User: A helical glutamate sits at the heart of this site, surrounded by a nanobody's CDR2. The target is a chemotaxis phosphatase CheX-like domain-containing protein from Nautiliaceae.

Target: MFNIIKEAVKNFMDSIEAKADECNEELGNGFVSKIAITGDENYDIYIIVPHEKLSYIANYYFGDDDYDTEDLTKEIANQIIGNAKIIAAEKNINFDISVPEFLGEFDKNIEYDDMLSFKFNGDKCFYILFKGK

Starting nanobody: EVQLVESGGGLVQPGGSLRLSCTTSTSDLFIYMLGWYRQAPGKQRELVASITDFDLTKYADSMKGRFTISRDNARNTVFLEMNNLTTEDTAVYYCNAKAFGSSSGPQDYWGQGTQVTVSS

Here is the predicted structure of the unmutated complex.
């Protein structure tokens, strides 16, 4: 699952003409969407988007900064996990994905077993937290 | 494989309206954006409007206020409502899908196009 999500992150970055860099920072602030996956893999997945990166992504897709924060945060999560489903299916790993749930600001009390992090264009990291079900 | 089938083009008088439809079908791909582009004779293909799964939309500046993109997920269909048409809107209109595959990054997929002609 971990390597599948890494590949989906690369594809998402390609879709906005950005390159992912390694993130070495501690878990930071951002807007959070939750997606549940069920089937051959069973996780709650939390995608944390740093506040400062939403305007870059919105500007890339829409040409301005007039965007709905909740909807854009959910779009980012949906694109990453939706692509992960397709990548997993080729490896004979099949699961369903939920509609993303927007949780607002990052809550340090979110429980997780594993973490991915990445960044582009300087500081501020994205985080993907995995909680086994 | 993505298949995109446009309909709703035709001849209309200036000031008139048309509604374009595009039915999508896919296997082994995740579509993350749907859109409409157009190409007038002697010009490059240009974005008209695009829409995401959660209804985030983009319009080319010249189309804002006259054109509306929308979708019906239950029928896998994207629409373009075109109002107050002028002769400058005459073009072939193409449905577009942007999708991720299992072994490739983002790719564009295109329908065959539908002709819109604005003429008195």

How do they meet?

Advisor: Every structure and binding effect here is computed, not measured. Numbering runs sequentially along each chain, without an antibody scheme. The glutamate is target Glu75, contacted by binder Thr52, Asp53, Phe54 and Leu56. CDR1 lies against the target's Asn78 to Ile86 stretch, while CDR3 reaches from Asn11 and Ser15 across to Glu90.

User: What's the likely effect of Ser104Pro? This CDR3 serine only grazes target Asn11.

Advisor: Likely no real change in binding. Proline stays just as peripheral, and although binder Gly105 gains a backbone hydrogen bond to Asn11, some packing is lost elsewhere. The parent sequence, meaning the best design so far, stays.

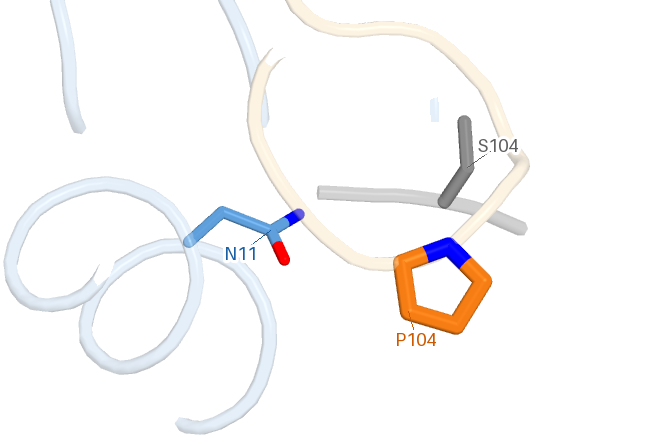
Ser104Pro beside target Asn11, with the old side chain gray, the new one orange and target residues blue. Here and below, any dashes link polar atoms that lie close in one sampled model; the text follows the consensus of the predictions, so the two can differ.

User: Binder Leu56 rests against target Phe62, Asp71, Leu72 and Glu75. Does Leu56Ile disrupt association?

Advisor: Yes, association is predicted to weaken, so leucine stays. Isoleucine keeps the first three contacts but misses Glu75, and binder Thr52 loses its hydrogen bond to that glutamate. Branching nearer the backbone may seat CDR2 less well.

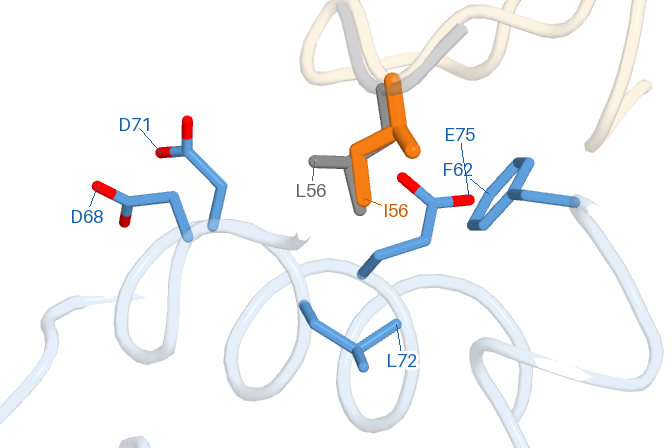
Leu56Ile among target Phe62, Asp71, Leu72 and Glu75.

User: Suppose Phe30Tyr/Tyr32Phe is introduced into CDR1. Phe30 covers target Asn78, Gly82 and Ile86, and Tyr32 meets Ser15 and Gln79. What happens to binding?

Advisor: It probably weakens greatly. Of those target partners, Tyr30 retains only Ile86 and Phe32 only Gln79. The binder shifts, and its Thr52 and Asp53 lose hydrogen bonds to Glu75. The added hydroxyl may fit poorly against the helix, but either substitution could be responsible.

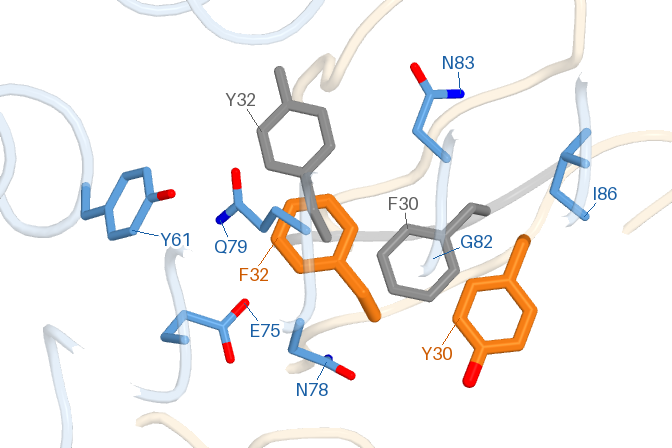
Phe30Tyr/Tyr32Phe near target Asn78, Gln79, Gly82 and Ile86.

User: In CDR3, Phe100 contacts target Asn11, Phe12, Ser15, Gln79 and Asn83. Classify Phe100Leu for affinity: enhancing, neutral or detrimental?

Advisor: Enhancing, by prediction, and this candidate becomes the parent sequence. Leucine touches only Asn11, Gln79 and Asn83, but binder Gly101 gains a backbone hydrogen bond to Asn11, and binder Phe30 now reaches Asn83. A smaller side chain may let the neighboring backbone settle closer.

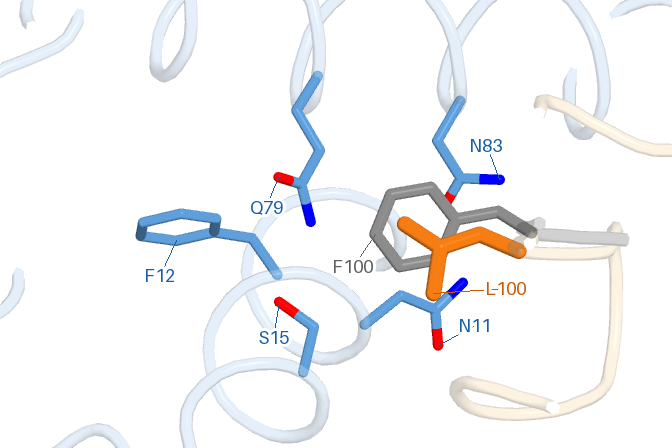
Phe100Leu among target Asn11, Phe12, Ser15, Gln79 and Asn83.

User: Is Ser104Asp/Pro106Glu something I'd regret ordering? Binder Ser104 skims target Asn11, while Pro106 sits against Asp14 and Ser15.

Advisor: Probably; predicted binding gets much worse. Asp104 remains marginal, Glu106 keeps only Ser15, and binder Leu100 and Ser102 each lose some packing. New negative charges near target Asp14 may be repelled, or the loop may need proline's rigidity; this pair cannot separate those explanations.

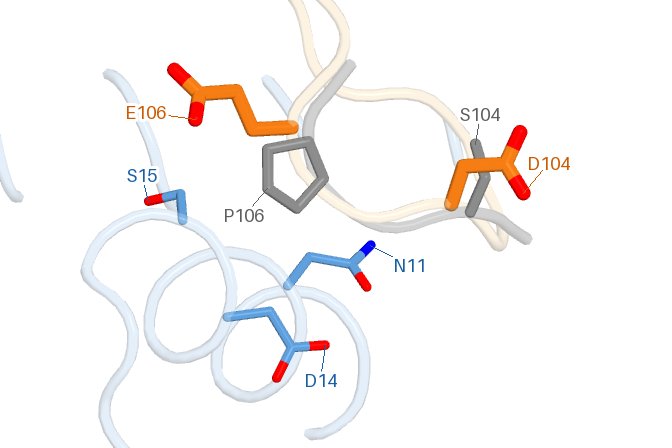
Ser104Asp/Pro106Glu beside target Asn11, Asp14 and Ser15.

User: What's the likely effect of Thr52Asn/Leu56Ile? Binder Thr52 touches target Phe62 and both packs against and hydrogen-bonds to Glu75. Leu56 meets those two, plus Asp71 and Leu72.

Advisor: Likely a large loss in binding. Asn52 preserves the hydrogen bond without the packing, and Ile56 touches only Asp71. CDR2 seems to need a snug fit as well as polar pairing. Leu56Ile is already unfavorable in an earlier candidate, so asparagine's share is uncertain.

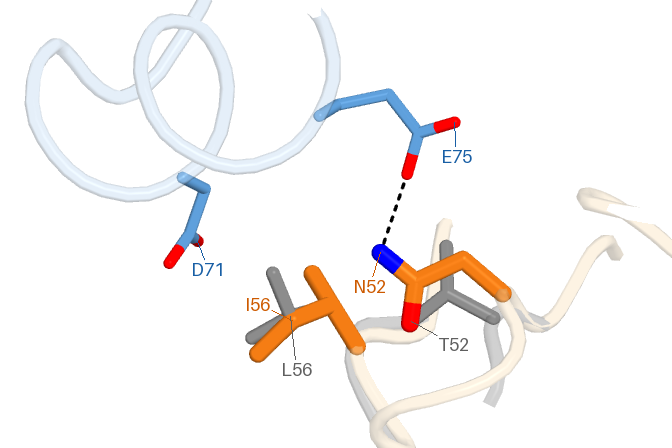
Thr52Asn/Leu56Ile near target Asp71 and Glu75, with the old binder laid onto the new pose.

User: Does Ser104Asn disrupt association, given the binder serine's faint contact with target Asn11?

Advisor: No, modelled association is essentially unaffected. Asparagine also hardly reaches Asn11, suggesting that this side chain contributes little. The parent sequence keeps serine.

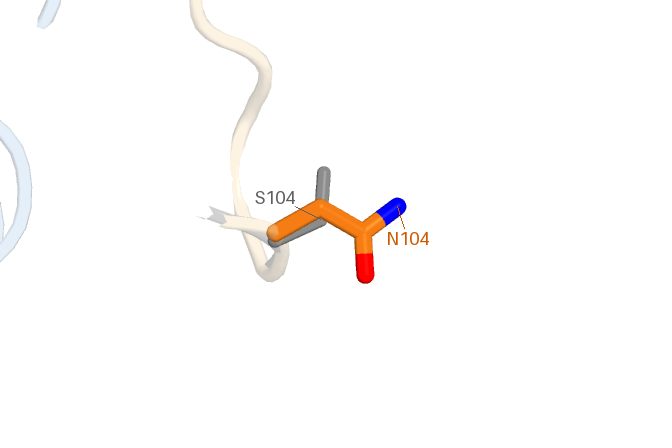
Ser104Asn, with no target residue close enough to be drawn.

User: Suppose the binder carries Phe30Gly/Phe54Met. Phe30 now lies over target Asn78, Gln79, Gly82 and Asn83. Phe54 contacts Lys74, Glu75, Asn78, Val99 and Pro100, with a backbone hydrogen bond to Glu75. What happens?

Advisor: Binding probably weakens sharply. Gly30 merely brushes target Ile86, while Met54 keeps the hydrogen bond and packing with Glu75, Asn78 and Pro100. Stripping the ring from over Gly82 is a plausible cause, though neither substitution is isolated.

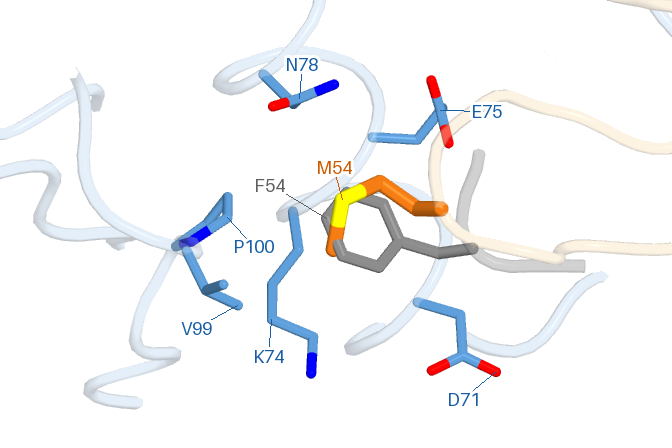
Phe54Met among target Lys74, Glu75, Asn78, Val99 and Pro100.

User: Binder Asp53 hydrogen-bonds to target Asn78 and, through its backbone, to Glu75, whose like charge is close by. Is Asp53Glu enhancing, neutral or detrimental?

Advisor: Neutral in predicted affinity, so aspartate stays. Glutamate keeps both bonds and avoids the close charge pairing, but binder Gly101 loses its bond to target Asn11. These effects may cancel.

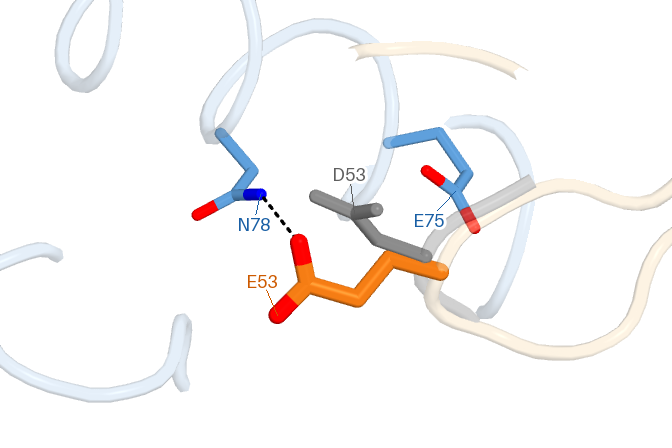
Asp53Glu beside target Glu75 and Asn78.

User: Would I regret ordering Gly101Leu? This CDR3 glycine makes backbone hydrogen bonds to target Asn11 and Asn83.

Advisor: Probably; computed binding falls steeply. Leu101 keeps only the Asn83 bond. Binder Ser102 picks up a bond to Asn11, but CDR1's contacts rearrange, with Phe30 leaving target Gln79 and Asn83. The loop probably depends on glycine's small size or backbone freedom.

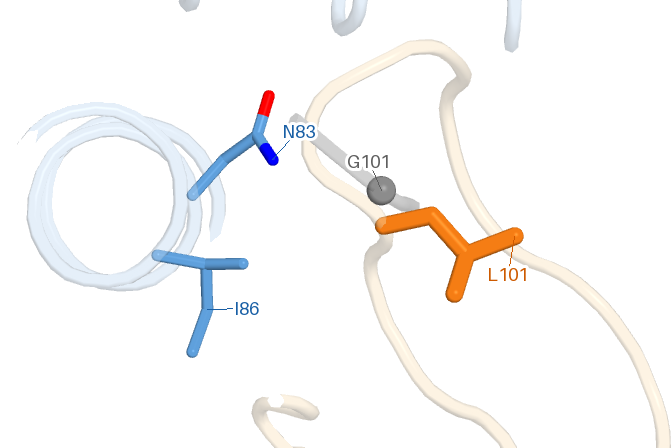
Gly101Leu near target Asn83 and Ile86.

User: What's the likely effect of Leu56Lys, replacing the binder leucine that nestles against target Phe62, Asp71, Leu72 and Glu75?

Advisor: Likely a major loss in binding. Lysine touches only Phe62 and forms no salt bridge with the nearby acids, while binder Thr52 again loses its Glu75 bond. Despite its acidic surroundings, this patch appears to favor a nonpolar side chain of leucine's shape.

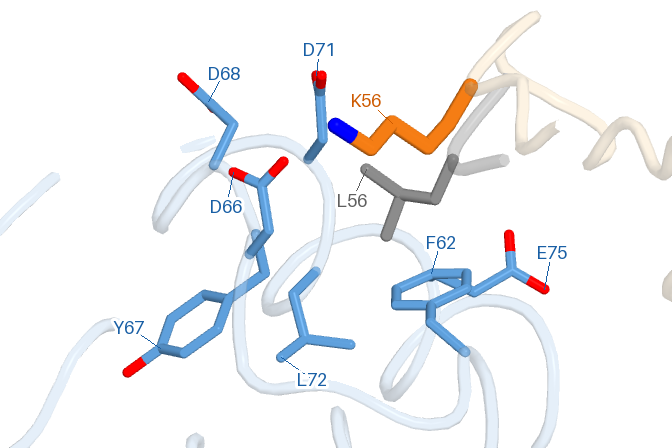
Leu56Lys among target Phe62, Asp66, Asp71, Leu72 and Glu75.

User: Does Leu29Val/Phe54Leu disrupt association? CDR1's Leu29 scarcely meets target Ile86, while CDR2's Phe54 spans Lys74, Glu75, Asn78, Val99 and Pro100.

Advisor: No, association is predicted to improve, and both substitutions join Phe100Leu in the parent sequence. Val29 stays peripheral. Leu54 retains those packing partners except Val99, though binder positions 53 and 54 lose their backbone bonds to Glu75. The contacts don't explain the gain, and neither substitution can be credited alone.

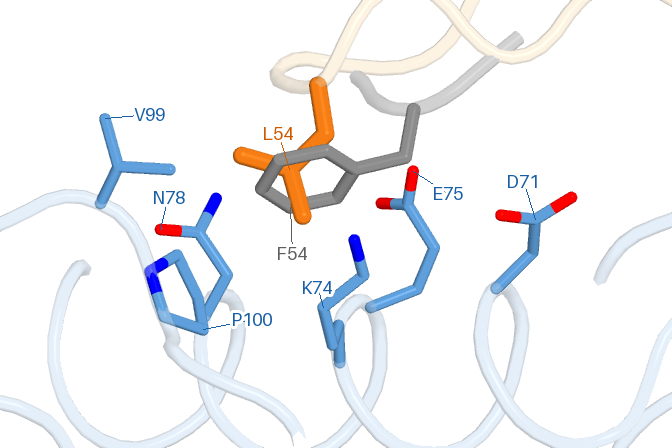
Phe54Leu among target Lys74, Glu75, Asn78, Val99 and Pro100.

User: Suppose Phe30Tyr/Thr52Lys is introduced. Binder Phe30 covers target Asn78, Gln79, Gly82 and Asn83, and Thr52 holds Glu75 by packing and a hydrogen bond. What happens to binding?

Advisor: It probably weakens. Tyr30 hydrogen-bonds to Asn78 and rests on Gly82, Asn83 and Ile86, while binder Asp53 loses its own Asn78 bond. Lys52 lies against target Tyr61 and Glu75 but hydrogen-bonds to Gln79 instead. The new bonds may be poor replacements for the old, with each substitution's share unclear.

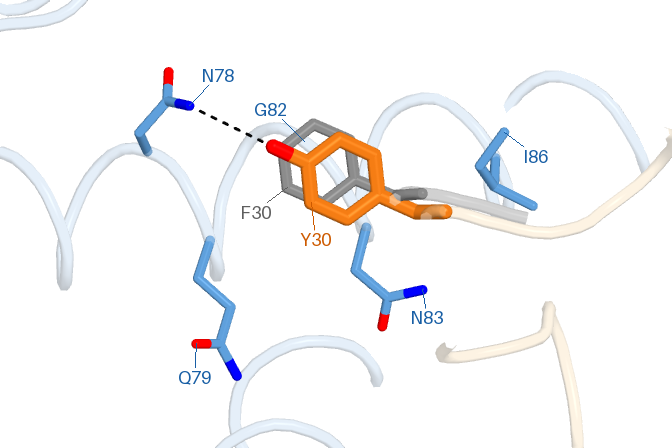
Phe30Tyr against target Asn78, Gln79, Gly82, Asn83 and Ile86.

User: Classify Phe30Pro/Pro106Asn: enhancing, neutral or detrimental? Binder Phe30 occupies that same patch around target Gly82, and Pro106 leans on Asp14 and Ser15.

Advisor: Strongly detrimental, by prediction. No reliable bound arrangement emerges, so new contacts can't be described. Removing packing from CDR1 and CDR3 together may leave too little to orient the binder.

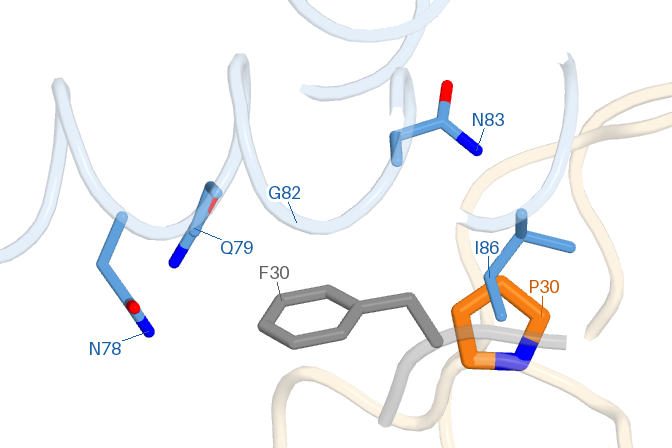
Phe30Pro with target Asn78, Gln79, Gly82, Asn83 and Ile86.

User: Is Asp28Gly something I'd regret ordering? This CDR1 aspartate makes only glancing contact with target Ile86.

Advisor: Not really; expected binding is about the same. Glycine is equally marginal, which suggests that the position matters little to the interface. The parent sequence is unchanged.

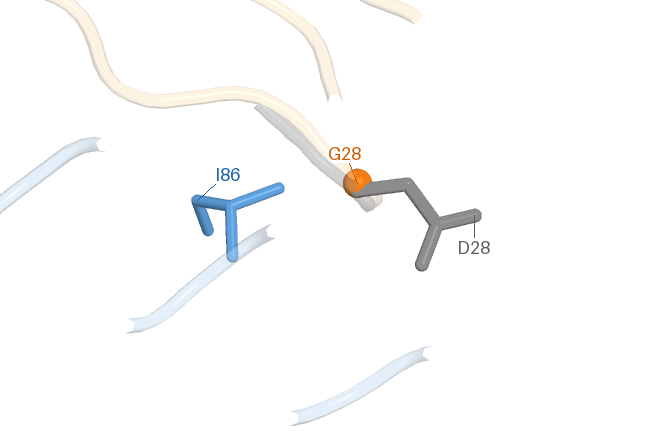
Asp28Gly near target Ile86.

User: Which candidate is best overall?

Advisor: The one carrying Leu29Val/Phe54Leu/Phe100Leu. It is predicted to bind better than the starting nanobody, and its interface is modelled with confidence.

Final sequence: EVQLVESGGGLVQPGGSLRLSCTTSTSDVFIYMLGWYRQAPGKQRELVASITDLDLTKYADSMKGRFTISRDNARNTVFLEMNNLTTEDTAVYYCNAKALGSSSGPQDYWGQGTQVTVSS

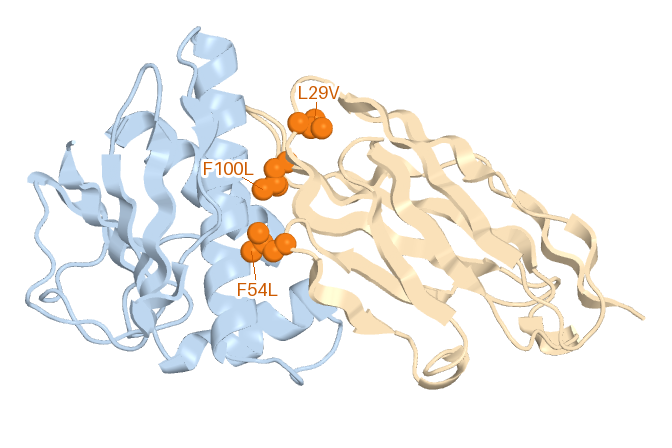
The final complex, with the target pale blue, the binder pale orange and the Leu29Val/Phe54Leu/Phe100Leu side chains as orange spheres.

User: What does this target want from a binder?

Advisor: The predictions favor well-fitted nonpolar side chains against largely polar helices, supported by hydrogen bonds. In CDR1, that means Phe30 over target Gly82. Every candidate replacing it fares worse, although each also carries another substitution.

In CDR2, they favor Thr52 bonding to target Glu75, aspartate or glutamate at 53 bonding to Asn78, and Leu56 against Phe62 and Asp71. Leu54, introduced together with Val29, fits beside target Lys74 and Pro100, and binder Lys58 forms a salt bridge with Asp66.

In CDR3, they favor leucine over phenylalanine at 100, and glycine at 101, whose backbone links target Asn11 and Asn83. Binder Ser102 bonds to Glu90, and Pro106 covers Asp14 and Ser15.

Binder positions 28 and 104 tolerate the single substitutions tried. The predictions argue against isoleucine or lysine at 56, bulk at 101, paired acids at 104 and 106, and adding lysine simply because the target has acids nearby.